The target is a beta/gamma crystallin 'Greek key' domain-containing protein from an unclassified Sphingomonas, possibly just one domain of it: MQRKILAAASMFVVLMSSPVNADVYCGGDAPPVKVLTYGDGRVLILTGWRGDFFQVCNLNESWKGVQPTTCFAWMSKLASAINANKRIGIWYGGLEGSGACKTLPTYGAAPAPVYIDLAS

The starting binder is a nanobody: EVQLLESGGGLVQPGGSLRLSCAASGRTSSTEAMGWFRQAPGKGREFVATILVNIDYTYYGDSVKGRFTISRDNSKNTAYLQMNSLRAEDTAVYYCAAQGPLIGSPRTESNMDYWGQGTQVTVSS

Here is the predicted structure of the unmutated complex.
């Protein structure tokens, strides 16, 4: 009959200070520190700007909209960057503002890149 | 299914050393990280150290960095934690833990799929 709306207890909520939801370019100043290619196709990279491993694609299957053929192209860029000490940057869509690169979700929780940039 | 068997705990004086072992058995081929968490009396479980299986990459908690060293013998599916310069605050039950496929950080308790029974380490002051 009547709805009872229980006011949620006002617990202190940890506020994120990132009011802007925008595209973010991470890195661009160094090669990746390490690239891992697992037998099931997962490609993970370690970068200085994140300080941990995060997945960027899968060579055997579509992963978060990134196709294997795209993943192969990105692997070529990653290998080139390590071998030739070239810079790698990654463009992400819809990340939170300040600090988003340092707080990028790790491993399989990482968002899919829009693109991976290789620069000399 | 993976079973973890811990050993090497005990009583030690401050400044001393201990070496913990964790032997994995069962379907170990799917295990991609191994390591330790610890629980001091009245506290939650704390990340200590993990190692990526077959990859020489390690993670350490800030409170143990520089004093503890994690390693692995791949032929025995066994991880080791060398604990040096032990302090009273290192007193805890140490739990071996393992993650199957790396779907999340091996530093995070909730990402661990398998747990040992725990071994007591006591550093008497």
């Amino acid at each position: 009959m009547q709805r009872k709306i229980l006011a949620a207890a006002s617990m202190f909520v940890v506020l994120m200070s990132s009011p802007v939801n925008a595209d973010v370019y991470c890195g661009g100043d160094a090669p990746p520190v390490k690239v891992l290619t697992y037998g099931d196709g997962r490609v993970l990279i370690l970068t200085g700007w994140r300080g941990d491993f995060f997945q960027v694609c899968n060579l055997n299957e579509s992963w978060k909209g990134v196709q294997p053929t795209t993943c192969f192209a990105w692997m070529s860029k990653l290998a080139s960057a390590i071998n030739a000490n070239k810079r790698i940057g990654i463009w992400y869509g819809g990340l939170e503002g300040s600090g988003a690169c340092k707080t990028l979700p790790t491993y399989g929780a990482a968002p899919a890149p829009v693109y991976i940039d290789l620069a000399s | 299914e993976v079973q973890l068997l811990e050993s090497g705990g005990g009583l030690v004086q401050p400044g001393g050393s201990l070496r913990l072992s964790c032997a994995a058995s069962g379907r170990t081929s799917s295990t991609e990280a191994m390591g330790w968490f610890r629980q001091a009396p009245g506290k939650g479980r704390e990340f200590v150290a993990t190692i990526l299986v077959n990859i020489d990459y390690t993670y350490y908690g800030d409170s143990v960095k520089g004093r503890f060293t994690i390693s692995r013998d791949n032929s025995k599916n066994t991880a080791y934690l060398q604990m040096n310069s032990l302090r009273a605050e290192d007193t805890a039950v140490y739990y071996c833990a393992a993650q199957g496929p790396l779907i999340g950080s091996p530093r995070t308790e909730s990402n661990m799929d398998y747990w040992g029974q725990g071994t007591q380490v006591t550093v008497s002051s």

The site combines the target's strand residues L36, Y38, R42 and L46 with its loop residues G51 to F53 and T106 to A109. Numbering runs sequentially along each chain, not by an antibody scheme. All structures and binding effects here are computed, and none has been measured. Each round mutates the incumbent, the best design so far, and is judged against it.

## Round 1: L102A

What happens when L102A shortens a side chain in the binder's CDR3? The mutation is predicted to be severely damaging. L102 rests against the target's Y107 and hydrogen bonds through its backbone to the target's R42, whereas the alanine variant cannot be placed reliably. The starting design may depend on leucine's hydrophobic bulk to seat this loop.

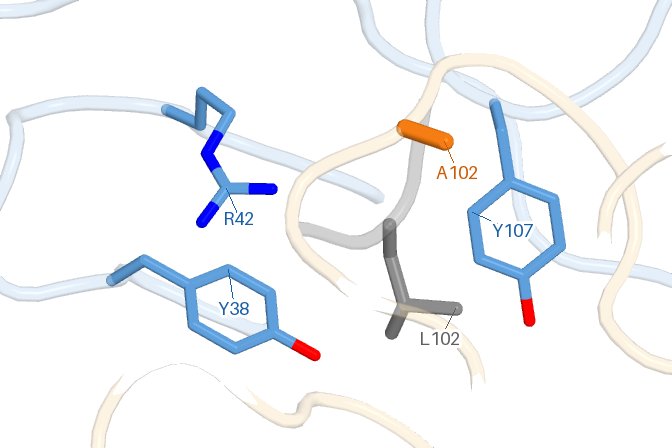
L102A is overlaid on the earlier pose near Y38, R42 and Y107, with the old side chain gray, the new one orange and target residues blue. Here and below, any dashes link polar atoms that lie close in one sampled model; a bond that most other predictions lack is treated as absent in the text.

## Round 2: Y57N

Can Y57N put a small amide in place of a ring in the binder's CDR2? The exchange is predicted to be damaging. Y57 lies against the target's L46 and F53, and with asparagine no dependable binding arrangement emerges. A short polar group is probably a poor cover for this hydrophobic patch.

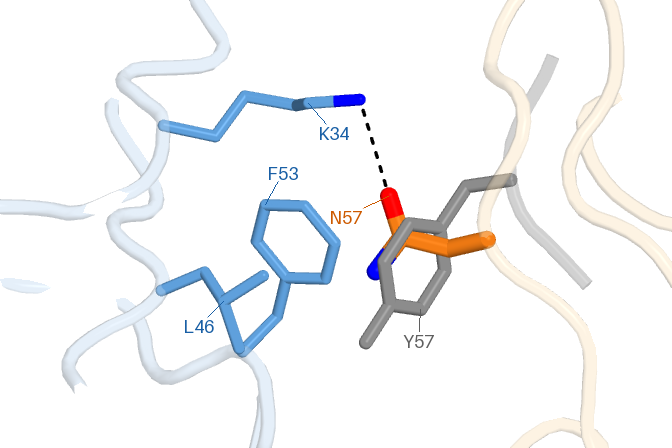
Y57N is shown with the target's K34, L46 and F53.

## Round 3: E32D/R107H

How does the binder fare with E32D/R107H, in CDR1 and CDR3? Together they are predicted to be highly damaging. The binder's E32 leans on the target's Y38 and forms a salt bridge with R42, while the binder's R107 pairs with the target's D52. Aspartate has less reach and histidine is mostly uncharged, so either bridge could suffer, but the variant's position is too uncertain to tell.

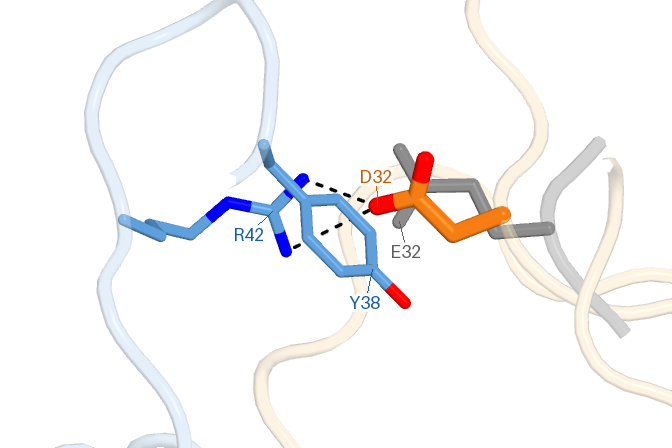
E32D is shown with the target's Y38 and R42.

## Round 4: E32Q/L102R

What if E32Q/L102R removes a negative charge from the binder and adds a positive one? The predicted result is again severely damaging, with no trustworthy docking. Glutamine cannot form a salt bridge with the target's R42, and arginine brings a like charge close to it while replacing the leucine against the target's Y107. Either could be responsible.

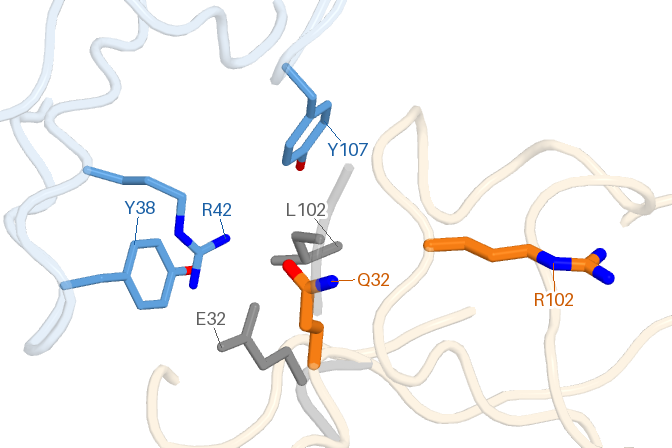
E32Q/L102R is overlaid on the earlier pose beside the target's Y38, R42 and Y107.

## Round 5: I103T

Is there a place for a smaller, polar residue in CDR3, as in I103T? This mutation is predicted to be advantageous, and it enters the incumbent. I103 only grazes the target's Y107 and G108, but T103 makes a backbone-to-backbone hydrogen bond with G108. The binder's L102 meanwhile loses its bond to the target's R42. Since the new bond does not use threonine's hydroxyl, the gain may come from how the loop settles.

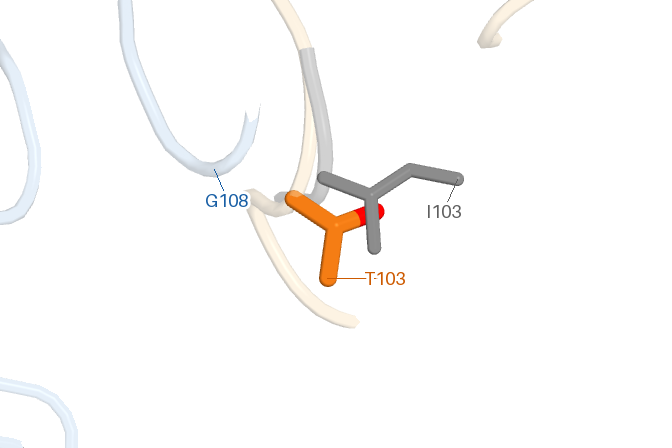
I103T is shown with the target's G108.

## Round 6: P101D

What does P101D do earlier in the same loop? It is predicted to be very damaging. The binder's P101 hardly meets the target's R42, and although aspartate might pair with that arginine, the variant finds no convincing fit. The contacts do not explain this, but proline may be holding CDR3 in shape.

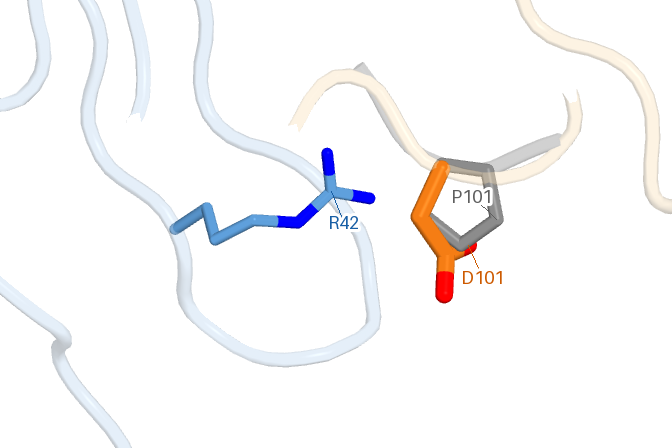
P101D is overlaid on the earlier pose next to the target's R42.

## Round 7: L52K/R107L

Can L52K/R107L move a positive charge from the binder's CDR3 to its CDR2? The pair is predicted to be severely damaging, leaving the binder's placement unresolved. Lysine puts a charge where leucine nestles against the target's F53, and the new leucine cannot keep the salt bridge to the target's D52. Both look unfavorable, and their effects cannot be separated.

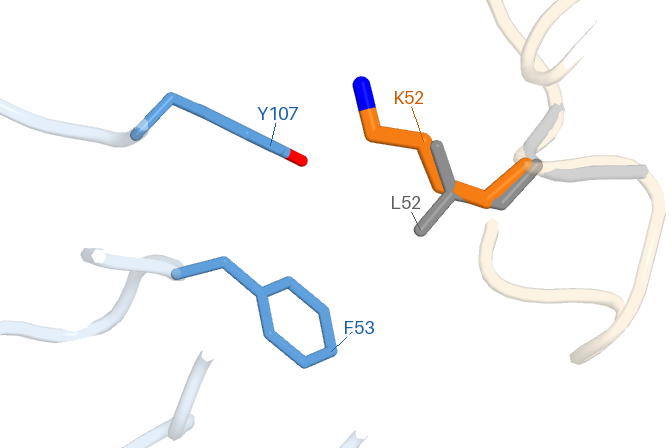
L52K is overlaid on the earlier pose with the target's F53 and Y107.

## Round 8: G104Y

What follows when G104Y gives a CDR3 glycine a large ring? The change is predicted to be advantageous and joins I103T in the incumbent. G104 merely brushes the target's Y107, whereas Y104 lies across the target's G108 and A109. These small residues leave their backbone accessible, which plausibly suits a flat aromatic side chain.

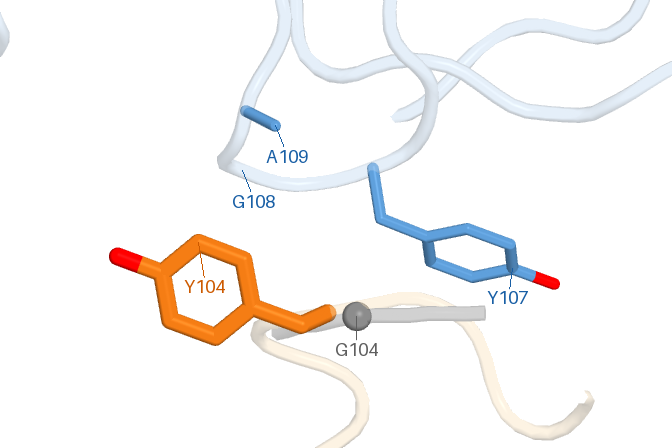
G104Y is shown with the target's Y107, G108 and A109.

## Round 9: Y59V

Will a compact hydrophobic residue serve in CDR2, with Y59V? The prediction is that it is damaging. The binder's Y59 presses against the target's D52 and Y107 and hydrogen bonds to both, while valine keeps no lasting contact. The binder's Y57 picks up a hydrogen bond to D52 and its S105 settles against Y107, apparently without making up the loss.

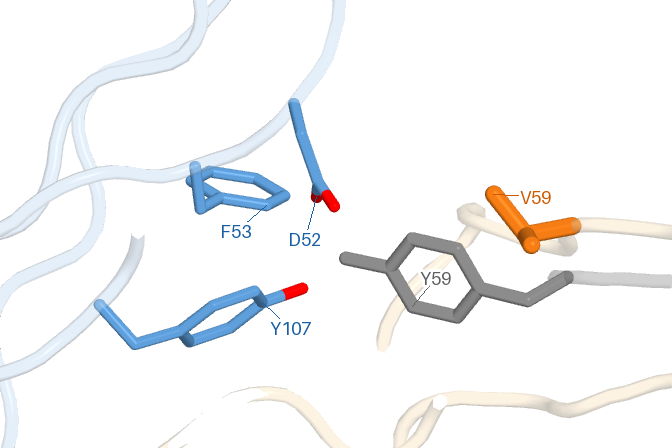
Y59V is shown with the target's D52, F53 and Y107.

## Round 10: Y59R

How does a long, charged side chain compare, with Y59R? This too is predicted to be damaging. Arginine hydrogen bonds to the backbone of the target's G51 instead of engaging D52 and Y107, and the binder's Y57 and S105 gain the same contacts as in round 9. Both results suggest that tyrosine's combination of ring and hydroxyl matters here.

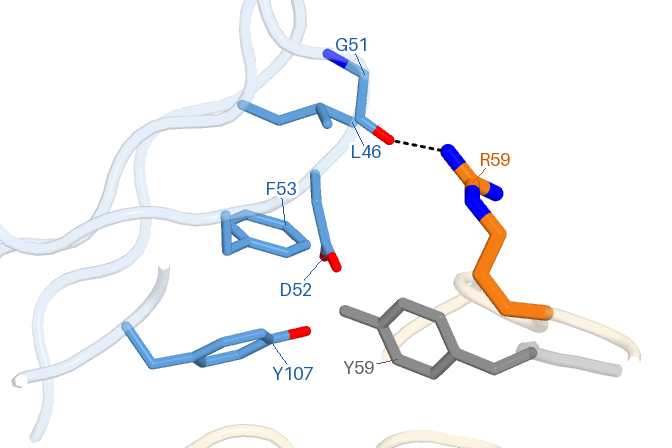
Y59R is shown with the target's L46, G51, D52, F53 and Y107.

## Round 11: Y57V

Is hydrophobic character enough when Y57V replaces the other nearby ring? Valine is predicted to be damaging. It still meets the target's F53 but no longer reaches L46. The binder's L52 also loses F53, and its I55 loses a contact the incumbent makes with the target's K34. Taken with Y57N, this suggests the patch needs a large side chain.

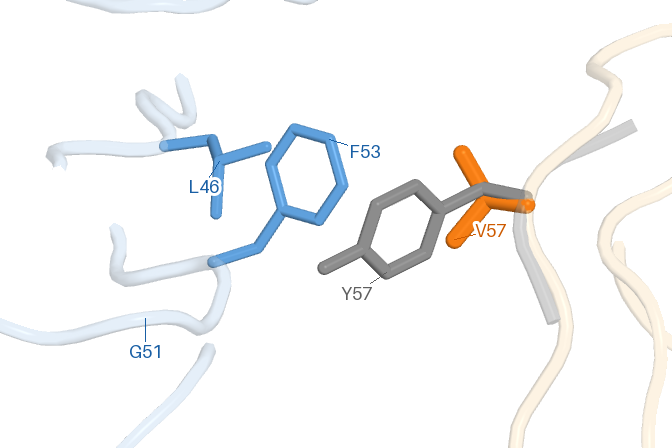
Y57V is shown with the target's L46, G51 and F53.

## Round 12: L102A/R107K

What comes of L102A/R107K in the binder's CDR3? The combination is predicted to be advantageous, and both mutations pass into the incumbent. A102 still sits against the target's Y107, and the binder's K107 keeps the salt bridge to the target's D52. The backbone bond from position 102 to the target's R42, which the previous incumbent had regained, disappears, as does the binder's I55 contact with K34.

These contacts do not explain the gain, and neither mutation can be credited alone. Yet L102A by itself is predicted to be severely damaging in round 1, so context matters. Perhaps T103 and Y104 now anchor the loop, or lysine changes how it sits.

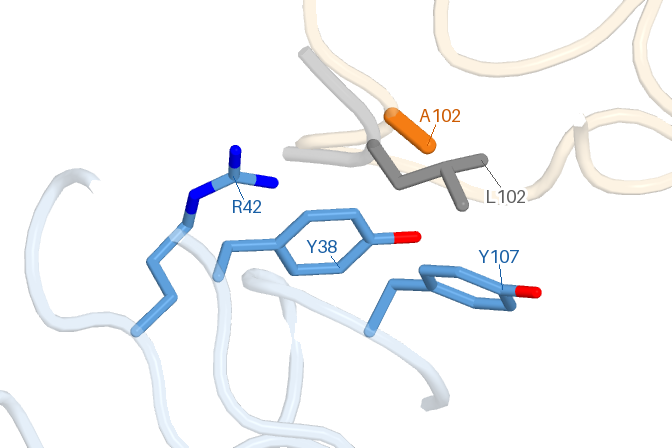
L102A is shown with the target's Y38, R42 and Y107.

## Round 13: Y104H

Can a smaller ring do the same job, with Y104H? Histidine is predicted to be damaging. Where the binder's Y104 covers the target's G108 and A109, H104 only skims them and Y107, though the binder's T103 gains contact with the target's R42. As with glycine, there is probably too little surface to cover this stretch.

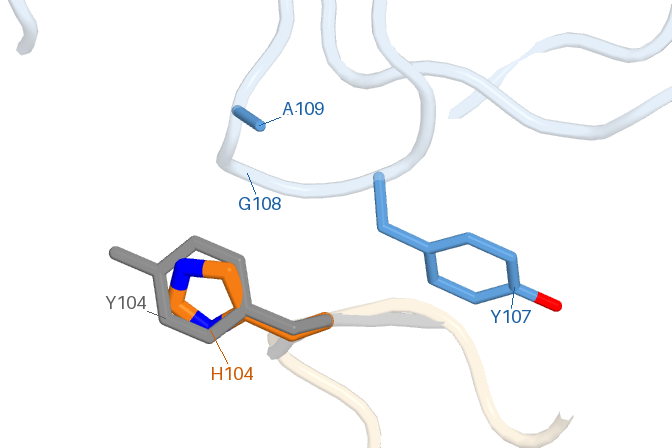
Y104H is shown with the target's Y107, G108 and A109.

## Round 14: P101W/S105Y

How does CDR3 respond to the added aromatics of P101W/S105Y? They are predicted to be highly damaging, and no credible complex results. The binder's P101 has only glancing contact with the target's R42, as does S105 with the target's T106 and Y107. Crowding or loss of the proline's rigidity could be the cause, but neither mutation is isolated.

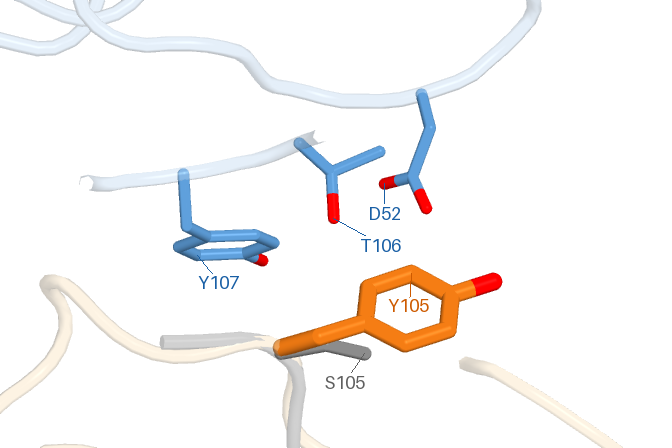
S105Y is overlaid on the earlier pose near the target's D52, T106 and Y107.

## Round 15: I55V

Does trimming one carbon from CDR2 with I55V matter? The mutation is predicted to be tolerated, with essentially no change, so the incumbent stays. The binder's I55 rests on the target's L36, and valine keeps that contact while also meeting K34. Either branched hydrophobic residue seems to suffice.

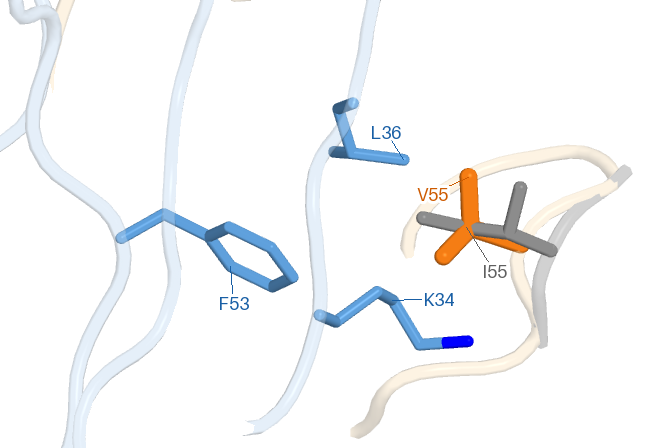
I55V is shown with the target's K34, L36 and F53.

## The resulting design

The best design comes from round 12 and carries L102A/I103T/G104Y/R107K: EVQLLESGGGLVQPGGSLRLSCAASGRTSSTEAMGWFRQAPGKGREFVATILVNIDYTYYGDSVKGRFTISRDNSKNTAYLQMNSLRAEDTAVYYCAAQGPATYSPKTESNMDYWGQGTQVTVSS

It is predicted to be far better than the starting nanobody, with moderate confidence in the modelled interface.

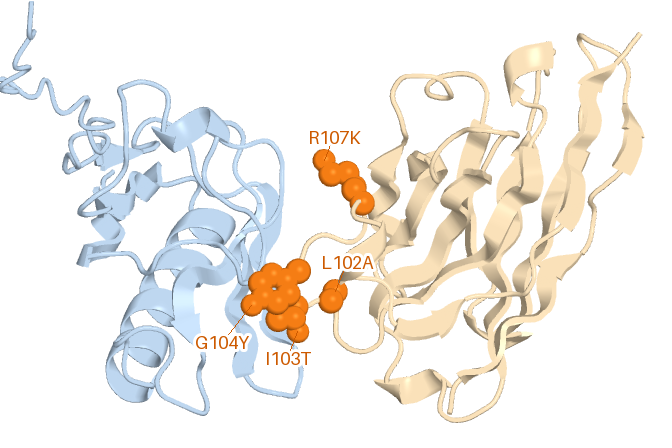
The whole final complex is shown with the target pale blue, the binder pale orange and side chains that differ from the start as orange spheres.

## What this target wants

The predictions favor a hydrophobic and aromatic CDR2 face: L52 against the target's F53, isoleucine or valine at 55 against L36, Y57 spanning L46 and F53, and Y59 bonding to D52 and Y107. In CDR3, they favor T103, whose backbone bonds to the target's G108, and a broad ring at 104 over G108 and A109. The binder's A102 and P106 lie against the target's Y107, although alanine is favored only alongside the other CDR3 mutations.

The favored designs also keep glutamate at binder position 32 for the target's R42, and lysine or arginine at binder position 107 for the target's D52. Neither position is mutated alone, so their importance is inferred.

The predictions argue against shrinking the binder's tyrosines at 57, 59 or 104, putting arginine at 59, or replacing P101. They also disfavor the tested pairs that alter E32 or remove the positive charge at binder position 107.